A single phenylalanine stands out among the lysines, arginines and aliphatic side chains of a mostly helical site on the target, a bAvd-like domain-containing protein. The binder set against this site is a 63-residue minibinder. All structures and outcomes described here are computed predictions, with no affinity measurements behind them.

Target sequence: MAVDSESNLDKKFIQTMKLLNIYLNHFPSHEKHGLALKIRQTAYDMYDYIVEAQKRYHKKTTLTNLDIKHEQLRMQVRLAFELSYFGHPKTEKMSVQKLNAKRYLVISASIDEIGKIIGGWIKSLKQ

Starting binder sequence: MSRFAGKVAVTRQVVSELRKSGEPPSPEDRDVLRIIADRLIEAIEEDPSERYLRALRAVESLL

The predicted pose of the binder on its target:
């Protein structure tokens, strides 16, 4: 059960990262080394913590750090949405606002699923 | 507090934009709406809020 949750976390993170990278490529060029880079760095730090938690016998500190990075990722993605960084539509039939809202809702749902798995892992250790 | 709490307004924005178009949602839009509905159902199970219930009903009206 705990091993299955660890495997599910890795798979879900990879799925989320594939989509996140697509959306980050839509950021304006002046953010390539700004918020887009920061979001990528936060996500990569999360993956490092996921791997570390799989290897450590005592996992509490590592999972706490992972949970903090997850919250940072959530809020950085929300900031990107508020700044309308998820791109521009190719047709006039879709507004910039609708496209950004749709993309934000999809990626944030994926990120929240990761948070649910992290929370379950932390809870399992307090028993 | 549900992870969905901060997304209710954004969900209403998407539903409003789809209604204004006057056209049925695209298959892609319906897929997004299903994702949103699933997250709302989870949020309601944790915290049955009228805001979440209204948002879910609005999303479902387009499915």
């Amino acid at each position: 059960m705990a091993v299955d949750s660890e495997s599910n976390l890795d798979k879900k993170f990879i799925q989320t990262m594939k989509l996140l990278n697509i959306y980050l490529n839509h950021f304006p060029s002046h953010e390539k080394h700004g918020l887009a880079l920061k979001i990528r760095q936060t996500a990569y730090d999360m993956y490092d913590y996921i791997v570390e938690a799989q290897k450590r016998y005592h996992k509490k500190t590592t999972l706490t750090n992972l949970d903090i990075k997850h919250e940072q990722l959530r809020m950085q993605v929300r900031l990107a949405f508020e700044l309308s960084y998820f791109g521009h539509p190719k047709t006039e039939k879709m507004s910039v606002q609708k496209l950004n809202a749709k993309r934000y809702l999809v990626i944030s749902a994926s990120i929240d699923e990761i948070g649910k798995i992290i929370g379950g892992w932390i809870k399992s250790l307090k028993q | 507090m549900s992870r969905f709490a901060g997304k209710v307004a954004v969900t209403r924005q998407v539903v409003s934009e789809l209604r204004k178009s006057g056209e049925p949602p695209s298959p892609e839009d319906r897929d997004v709406l299903r994702i949103i509905a699933d997250r709302l159902i989870e949020a309601i199970e944790e915290d049955p809020s009228e805001r979440y219930l209204r948002a879910l009903r609005a999303v479902e009206s387009l499915l």

Each design is compared with the baseline, the best binder up to that point, and all substitutions are in the binder.

With p.Arg3Trp, predicted affinity is far lower, and the starting sequence remains the baseline. Binder Arg3, in a loop, rests against target Asp112 and Gly115 and hydrogen-bonds to the Gly115 backbone. Tryptophan finds no lasting partner, which suggests that a flexible, positive side chain suits this spot better than a rigid aromatic one.

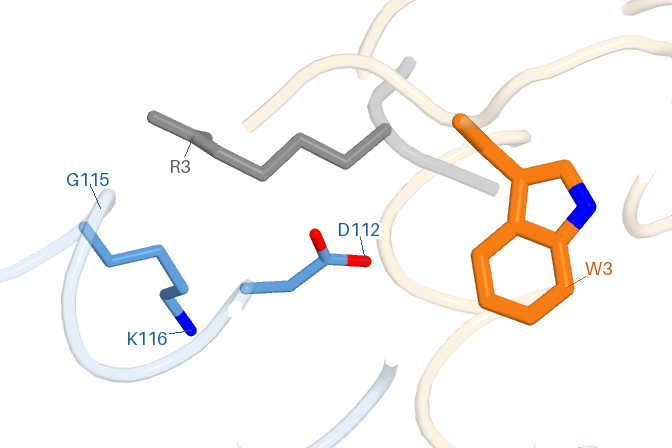
The p.Arg3Trp substitution (old side chain gray, new orange) is shown with target Asp112, Gly115 and Lys116 (blue). In every panel, a dashed line is a polar contact in that particular model; the description keeps to bonds found in a majority of the models.

The design p.Lys7Leu/p.Glu28Asp/p.Ile36Ala scores above the baseline and replaces it. In the binder's first helix, Leu7 gives up the lysine's hydrogen bonds to target Ser108 and salt bridge to Asp112, and only grazes Leu105. In its second helix, Asp28 preserves the salt bridge to target Lys102, and Ala36 still meets target Leu105. Binder Arg3 now pairs with Asp112, perhaps compensating for the lysine, but no single substitution can be credited.

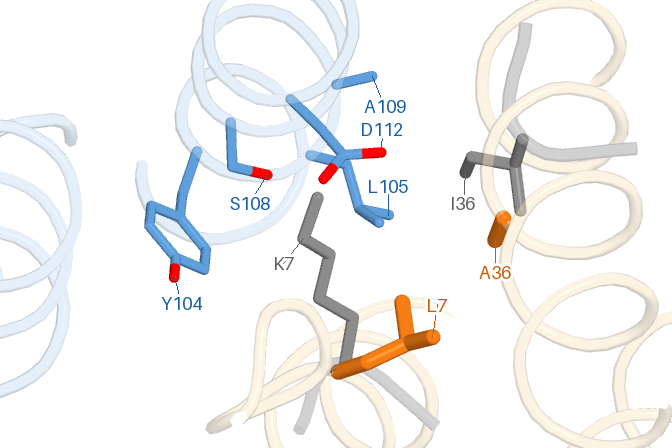
The p.Lys7Leu and p.Ile36Ala substitutions appear beside target Leu105, Ser108 and Asp112.

Predicted affinity decreases with p.Glu17Ser, which is not retained. Binder Glu17, in the first helix, hydrogen-bonds to target Ser95 and lies along Gln97 and Lys98. Serine keeps only the Lys98 contact, plausibly because it lacks the glutamate's reach and charge.

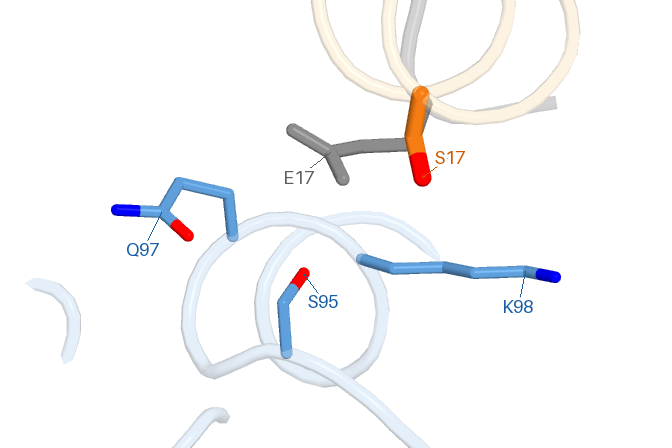
The p.Glu17Ser substitution is shown with target Ser95, Gln97 and Lys98.

The substitution p.Ala5Ser is predicted to be advantageous and joins the baseline. The loop alanine only brushes target Arg78 and Tyr104, whereas serine hydrogen-bonds to Arg78. That bond may help settle the binder's loop in this sequence context.

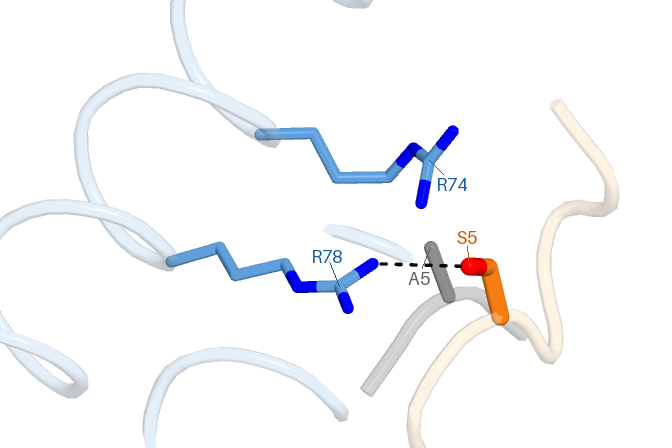
Target Arg74 and Arg78 are drawn beside p.Ala5Ser.

The design p.Ser2Asn/p.Asp28Pro/p.Arg39Phe scores far below the baseline and is dropped. It cannot be placed reliably on the target, so its contacts are unknown. In the baseline, the backbone of binder Ser2 hydrogen-bonds to target Arg74, binder Asp28 pairs with target Lys102, and binder Arg39 engages target Ser108, Ala109 and Asp112. Lost charge pairs or a proline in the second helix could be responsible, but the effects cannot be separated.

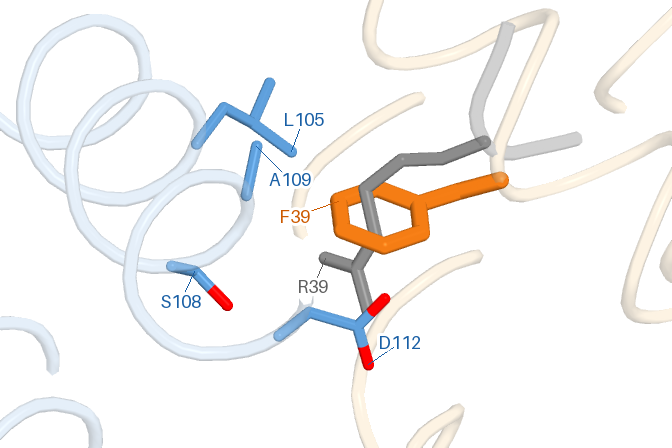
The p.Arg39Phe substitution appears with target Leu105, Ser108, Ala109 and Asp112.

A binder carrying p.Glu17Gln is predicted to bind far worse, so glutamate stays. Glutamine maintains the contacts with target Ser95 and Lys98, although elsewhere binder Arg39 loses its salt bridge to target Asp112. Both replacements at position 17 remove a negative charge near Lys98, suggesting that the charge matters. The local contacts do not explain why glutamine costs so much.

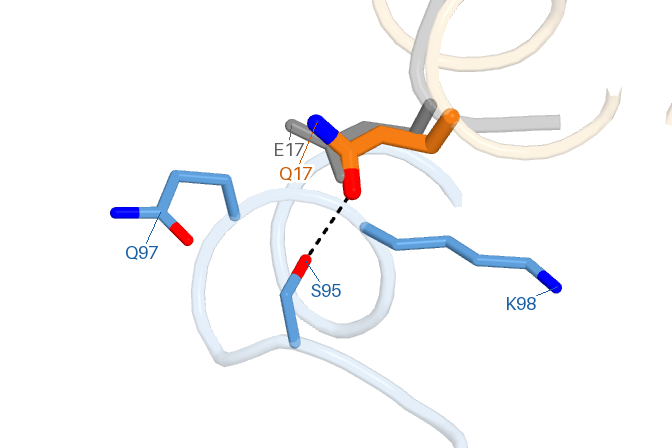
Target Ser95, Gln97 and Lys98 accompany p.Glu17Gln.

For p.Val10Phe/p.Leu18Phe/p.Asp28Pro, predicted affinity decreases sharply, and the baseline stands. Binder Val10, in the first helix, sits among target Phe81, Ala101, Tyr104 and Leu105, while binder Leu18 and Asp28 meet target Lys98 and Lys102, respectively. No dependable arrangement emerges for the variant. Phenylalanine may overcrowd the hydrophobic patch around position 10, but the proline, shared with the earlier design that could not be placed, is also a suspect.

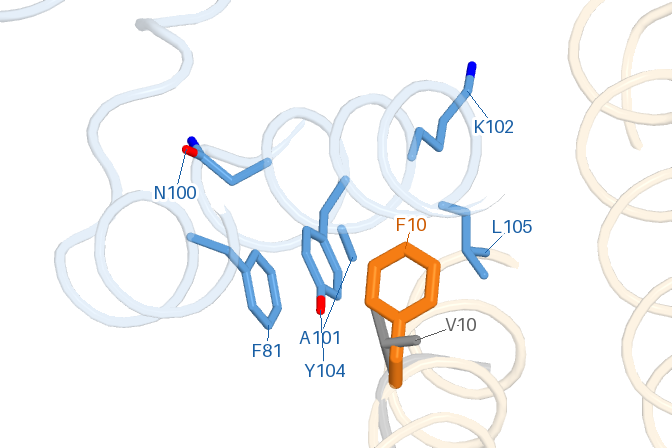
The variant containing p.Val10Phe is laid onto the baseline's pose, with target Phe81, Ala101, Tyr104 and Leu105.

The substitution p.Asp29Gln is predicted to be severely damaging and is set aside. From the second helix, binder Asp29 forms salt bridges to target Lys98 and Lys102. With glutamine, the binder's position on the target becomes uncertain. A neutral amide cannot balance these lysines, so the aspartate probably serves as an electrostatic anchor.

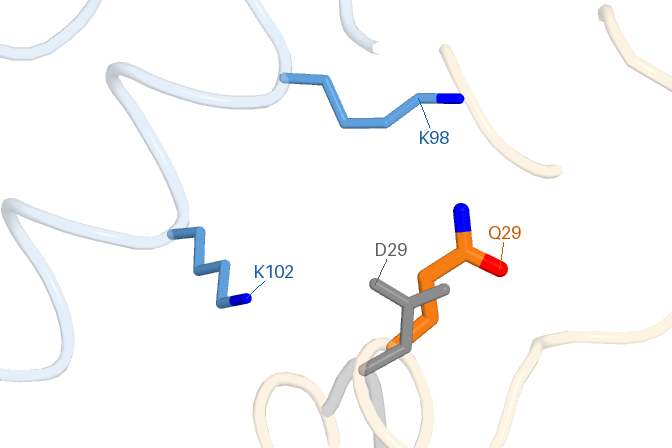
The p.Asp29Gln substitution is shown with target Lys98 and Lys102.

Predicted affinity is essentially unchanged by p.Glu23Asp, and the baseline is kept. The loop glutamate only skims target Lys93, and the shorter aspartate makes no persistent contact. There appears to be little to lose at this edge of the interface.

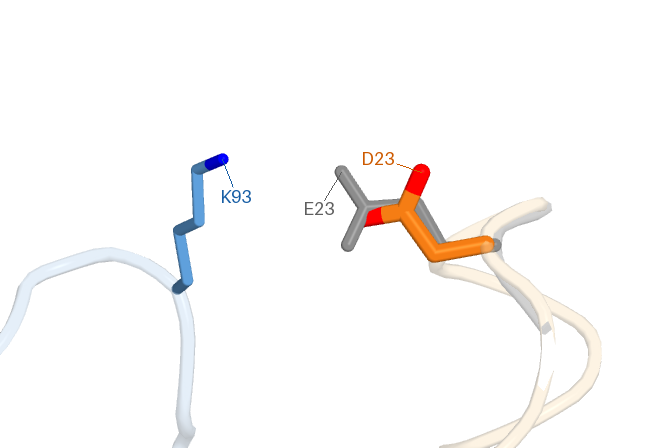
Target Lys93 is drawn with p.Glu23Asp.

With p.Val32Ala, predicted affinity is lower, so valine remains. Binder Val32, in the second helix, presses against target Lys102 and Leu105, which alanine scarcely reaches. Binder Ile35 gains a contact with target Val106, but this apparently does not make up for the missing methyl groups.

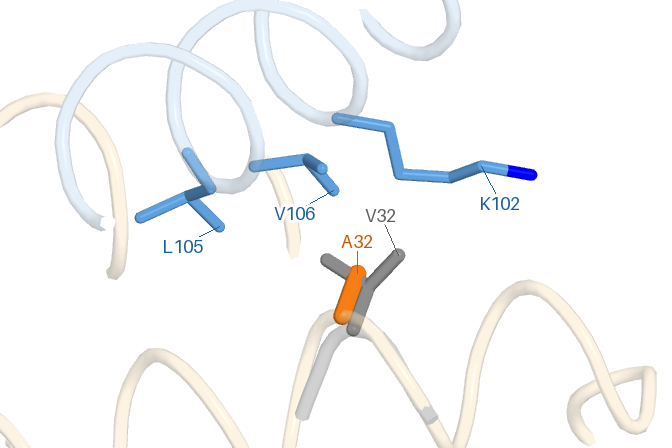
The p.Val32Ala substitution appears beside target Lys102, Leu105 and Val106.

With p.Val10Ala, predicted affinity increases, and this design becomes the baseline. Alanine touches the same target residues as valine: Phe81, Ala101, Tyr104 and Leu105. Binder Ala9 now also meets Phe81, and the backbone at binder Arg3 and Ser5 gains hydrogen bonds to target Arg74 and Tyr104, respectively. Some contacts lapse, including the bond from binder Gln13 to the backbone of target Gln97. The smaller side chain may let the first helix and its preceding loop sit more snugly.

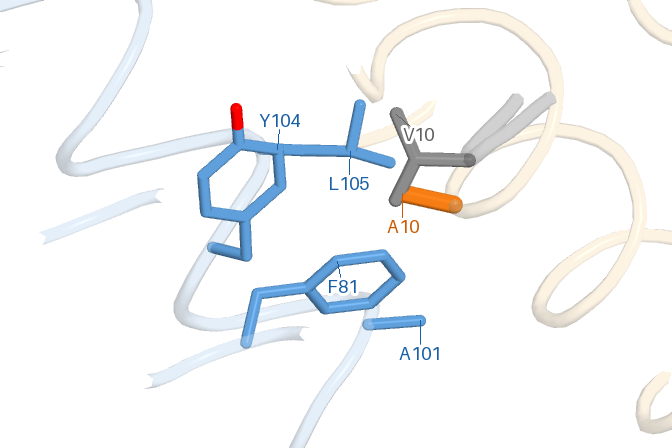
Target Phe81, Ala101, Tyr104 and Leu105 are shown around p.Val10Ala.

The reversion p.Ser5Ala is predicted to be tolerated, scoring about level with the baseline, which keeps serine. Alanine trades the hydrogen bond to target Arg78 for packing against Met75 and Arg78, while the backbone bond to target Tyr104 persists. Serine's earlier advantage thus seems to depend on context, perhaps because that backbone bond now steadies the loop.

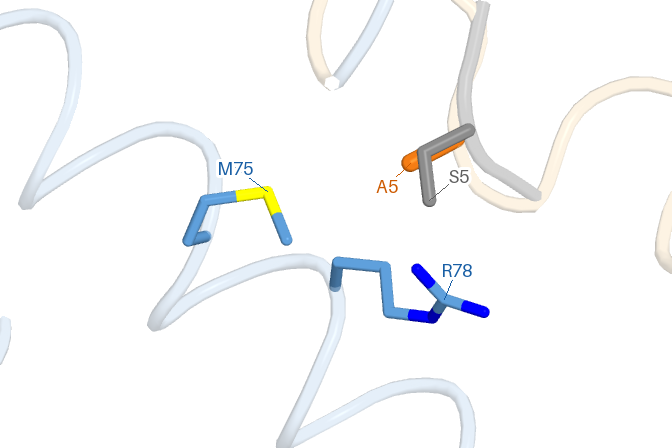
The p.Ser5Ala substitution is drawn with target Met75 and Arg78.

The design p.Ala10Glu is predicted to bind much worse and is not carried forward. Glutamate retains alanine's neighbors and even forms a salt bridge to target Arg78, but it approaches the like charge of target Glu82, and binder Ala9 loses touch with target Phe81. The cost of fitting a larger, charged group into a hydrophobic patch probably outweighs the new ion pair.

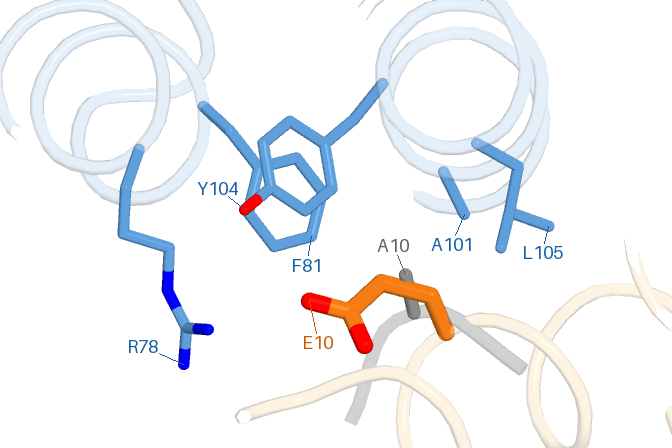
The p.Ala10Glu substitution appears with target Arg78, Phe81, Ala101, Tyr104 and Leu105.

Introducing p.Val14Trp leaves predicted affinity about the same, and the baseline holds. Binder Val14, in the first helix, contacts target Ala101 and Lys102, and tryptophan extends this to Lys98 and Leu105. However, binder Leu18 and Asp29 lose their packing and salt bridge with Lys98, so gains and losses may cancel.

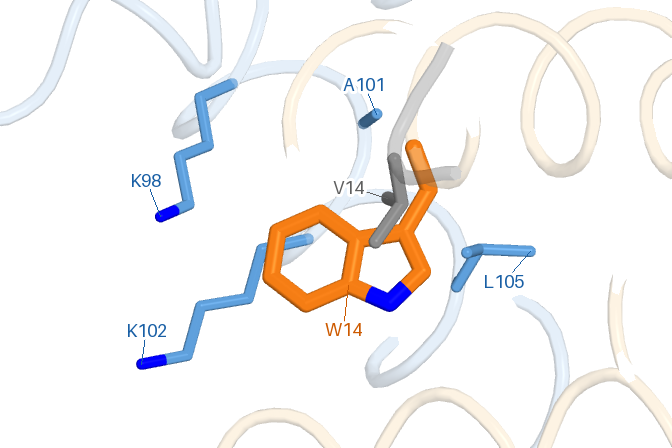
Target Lys98, Ala101, Lys102 and Leu105 accompany p.Val14Trp.

The substitution p.Leu18Glu is predicted to be neutral and is not adopted. At this first-helix position, leucine leans on target Lys98, whereas glutamate forms a salt bridge with it. Lysine offers both a hydrocarbon stem and a charged tip, which may explain why either partner serves.

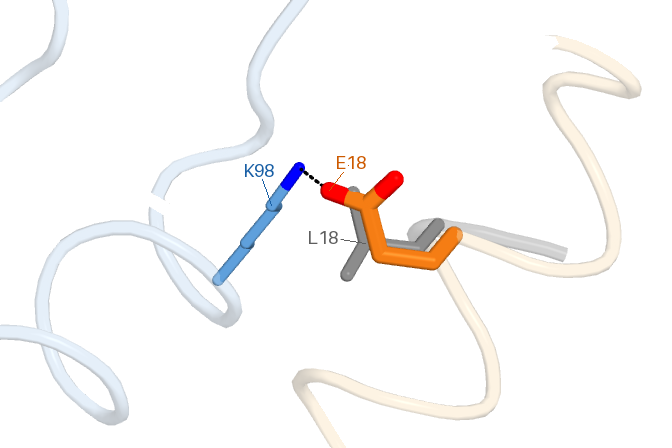
The p.Leu18Glu substitution is shown beside target Lys98.

The design p.Ser5Gln scores about level with the baseline, so serine is retained. Glutamine preserves the hydrogen bond to target Arg78 and the backbone bond to target Tyr104, and adds contact with Met75 to no evident benefit. With binder Ala10 present, position 5 seems fairly permissive.

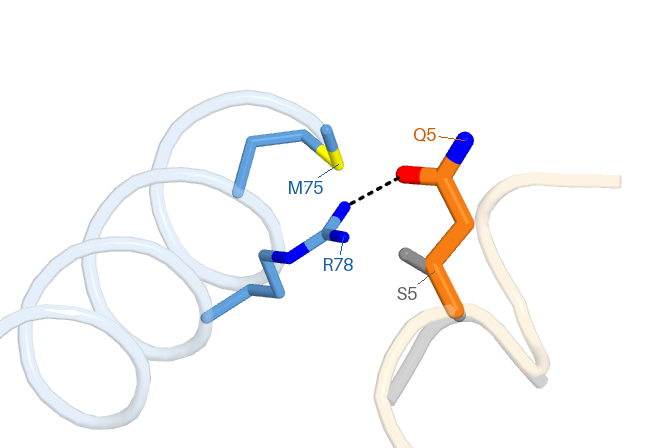
Target Met75 and Arg78 are drawn with p.Ser5Gln.

The best design overall carries p.Ala5Ser/p.Lys7Leu/p.Val10Ala/p.Glu28Asp/p.Ile36Ala. Its predicted affinity is far higher than that of the starting binder, and its interface is modelled with confidence.

Final binder sequence: MSRFSGLVAATRQVVSELRKSGEPPSPDDRDVLRIAADRLIEAIEEDPSERYLRALRAVESLL

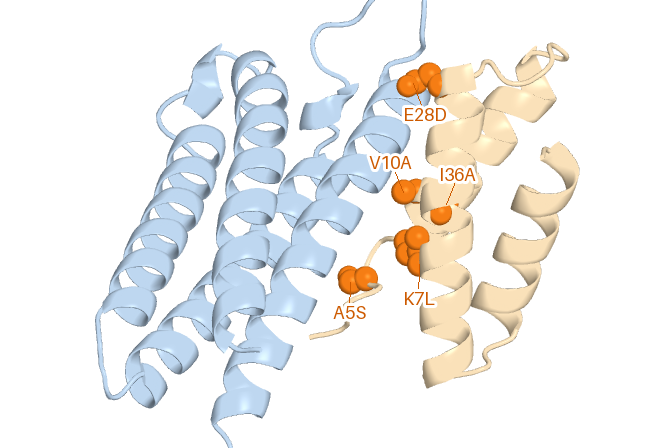
The whole final complex shows the target in pale blue and the binder in pale orange, with side chains that differ from the start as orange spheres.

For this target, the predictions favor a compact hydrophobic center flanked by complementary charges. Binder position 10 does best with a small, nonpolar alanine against target Phe81, Ala101, Tyr104 and Leu105, while binder position 32 prefers valine to alanine for reaching target Lys102 and Leu105. On one flank, binder Glu17 and Asp29, accompanied by Asp28, present acidic groups to target Lys98 and Lys102. On the other, binder Arg3 and Arg39 pair with target Asp112, although only Arg3 is varied on its own. Binder positions 5, 14, 18 and 23 allow some latitude. The predictions argue against neutralizing position 17 or 29, placing tryptophan at 3 or glutamate at 10, and shrinking position 32. Proline at 28 and phenylalanine at 10 or 39 also warrant caution, though that evidence comes only from combined substitutions.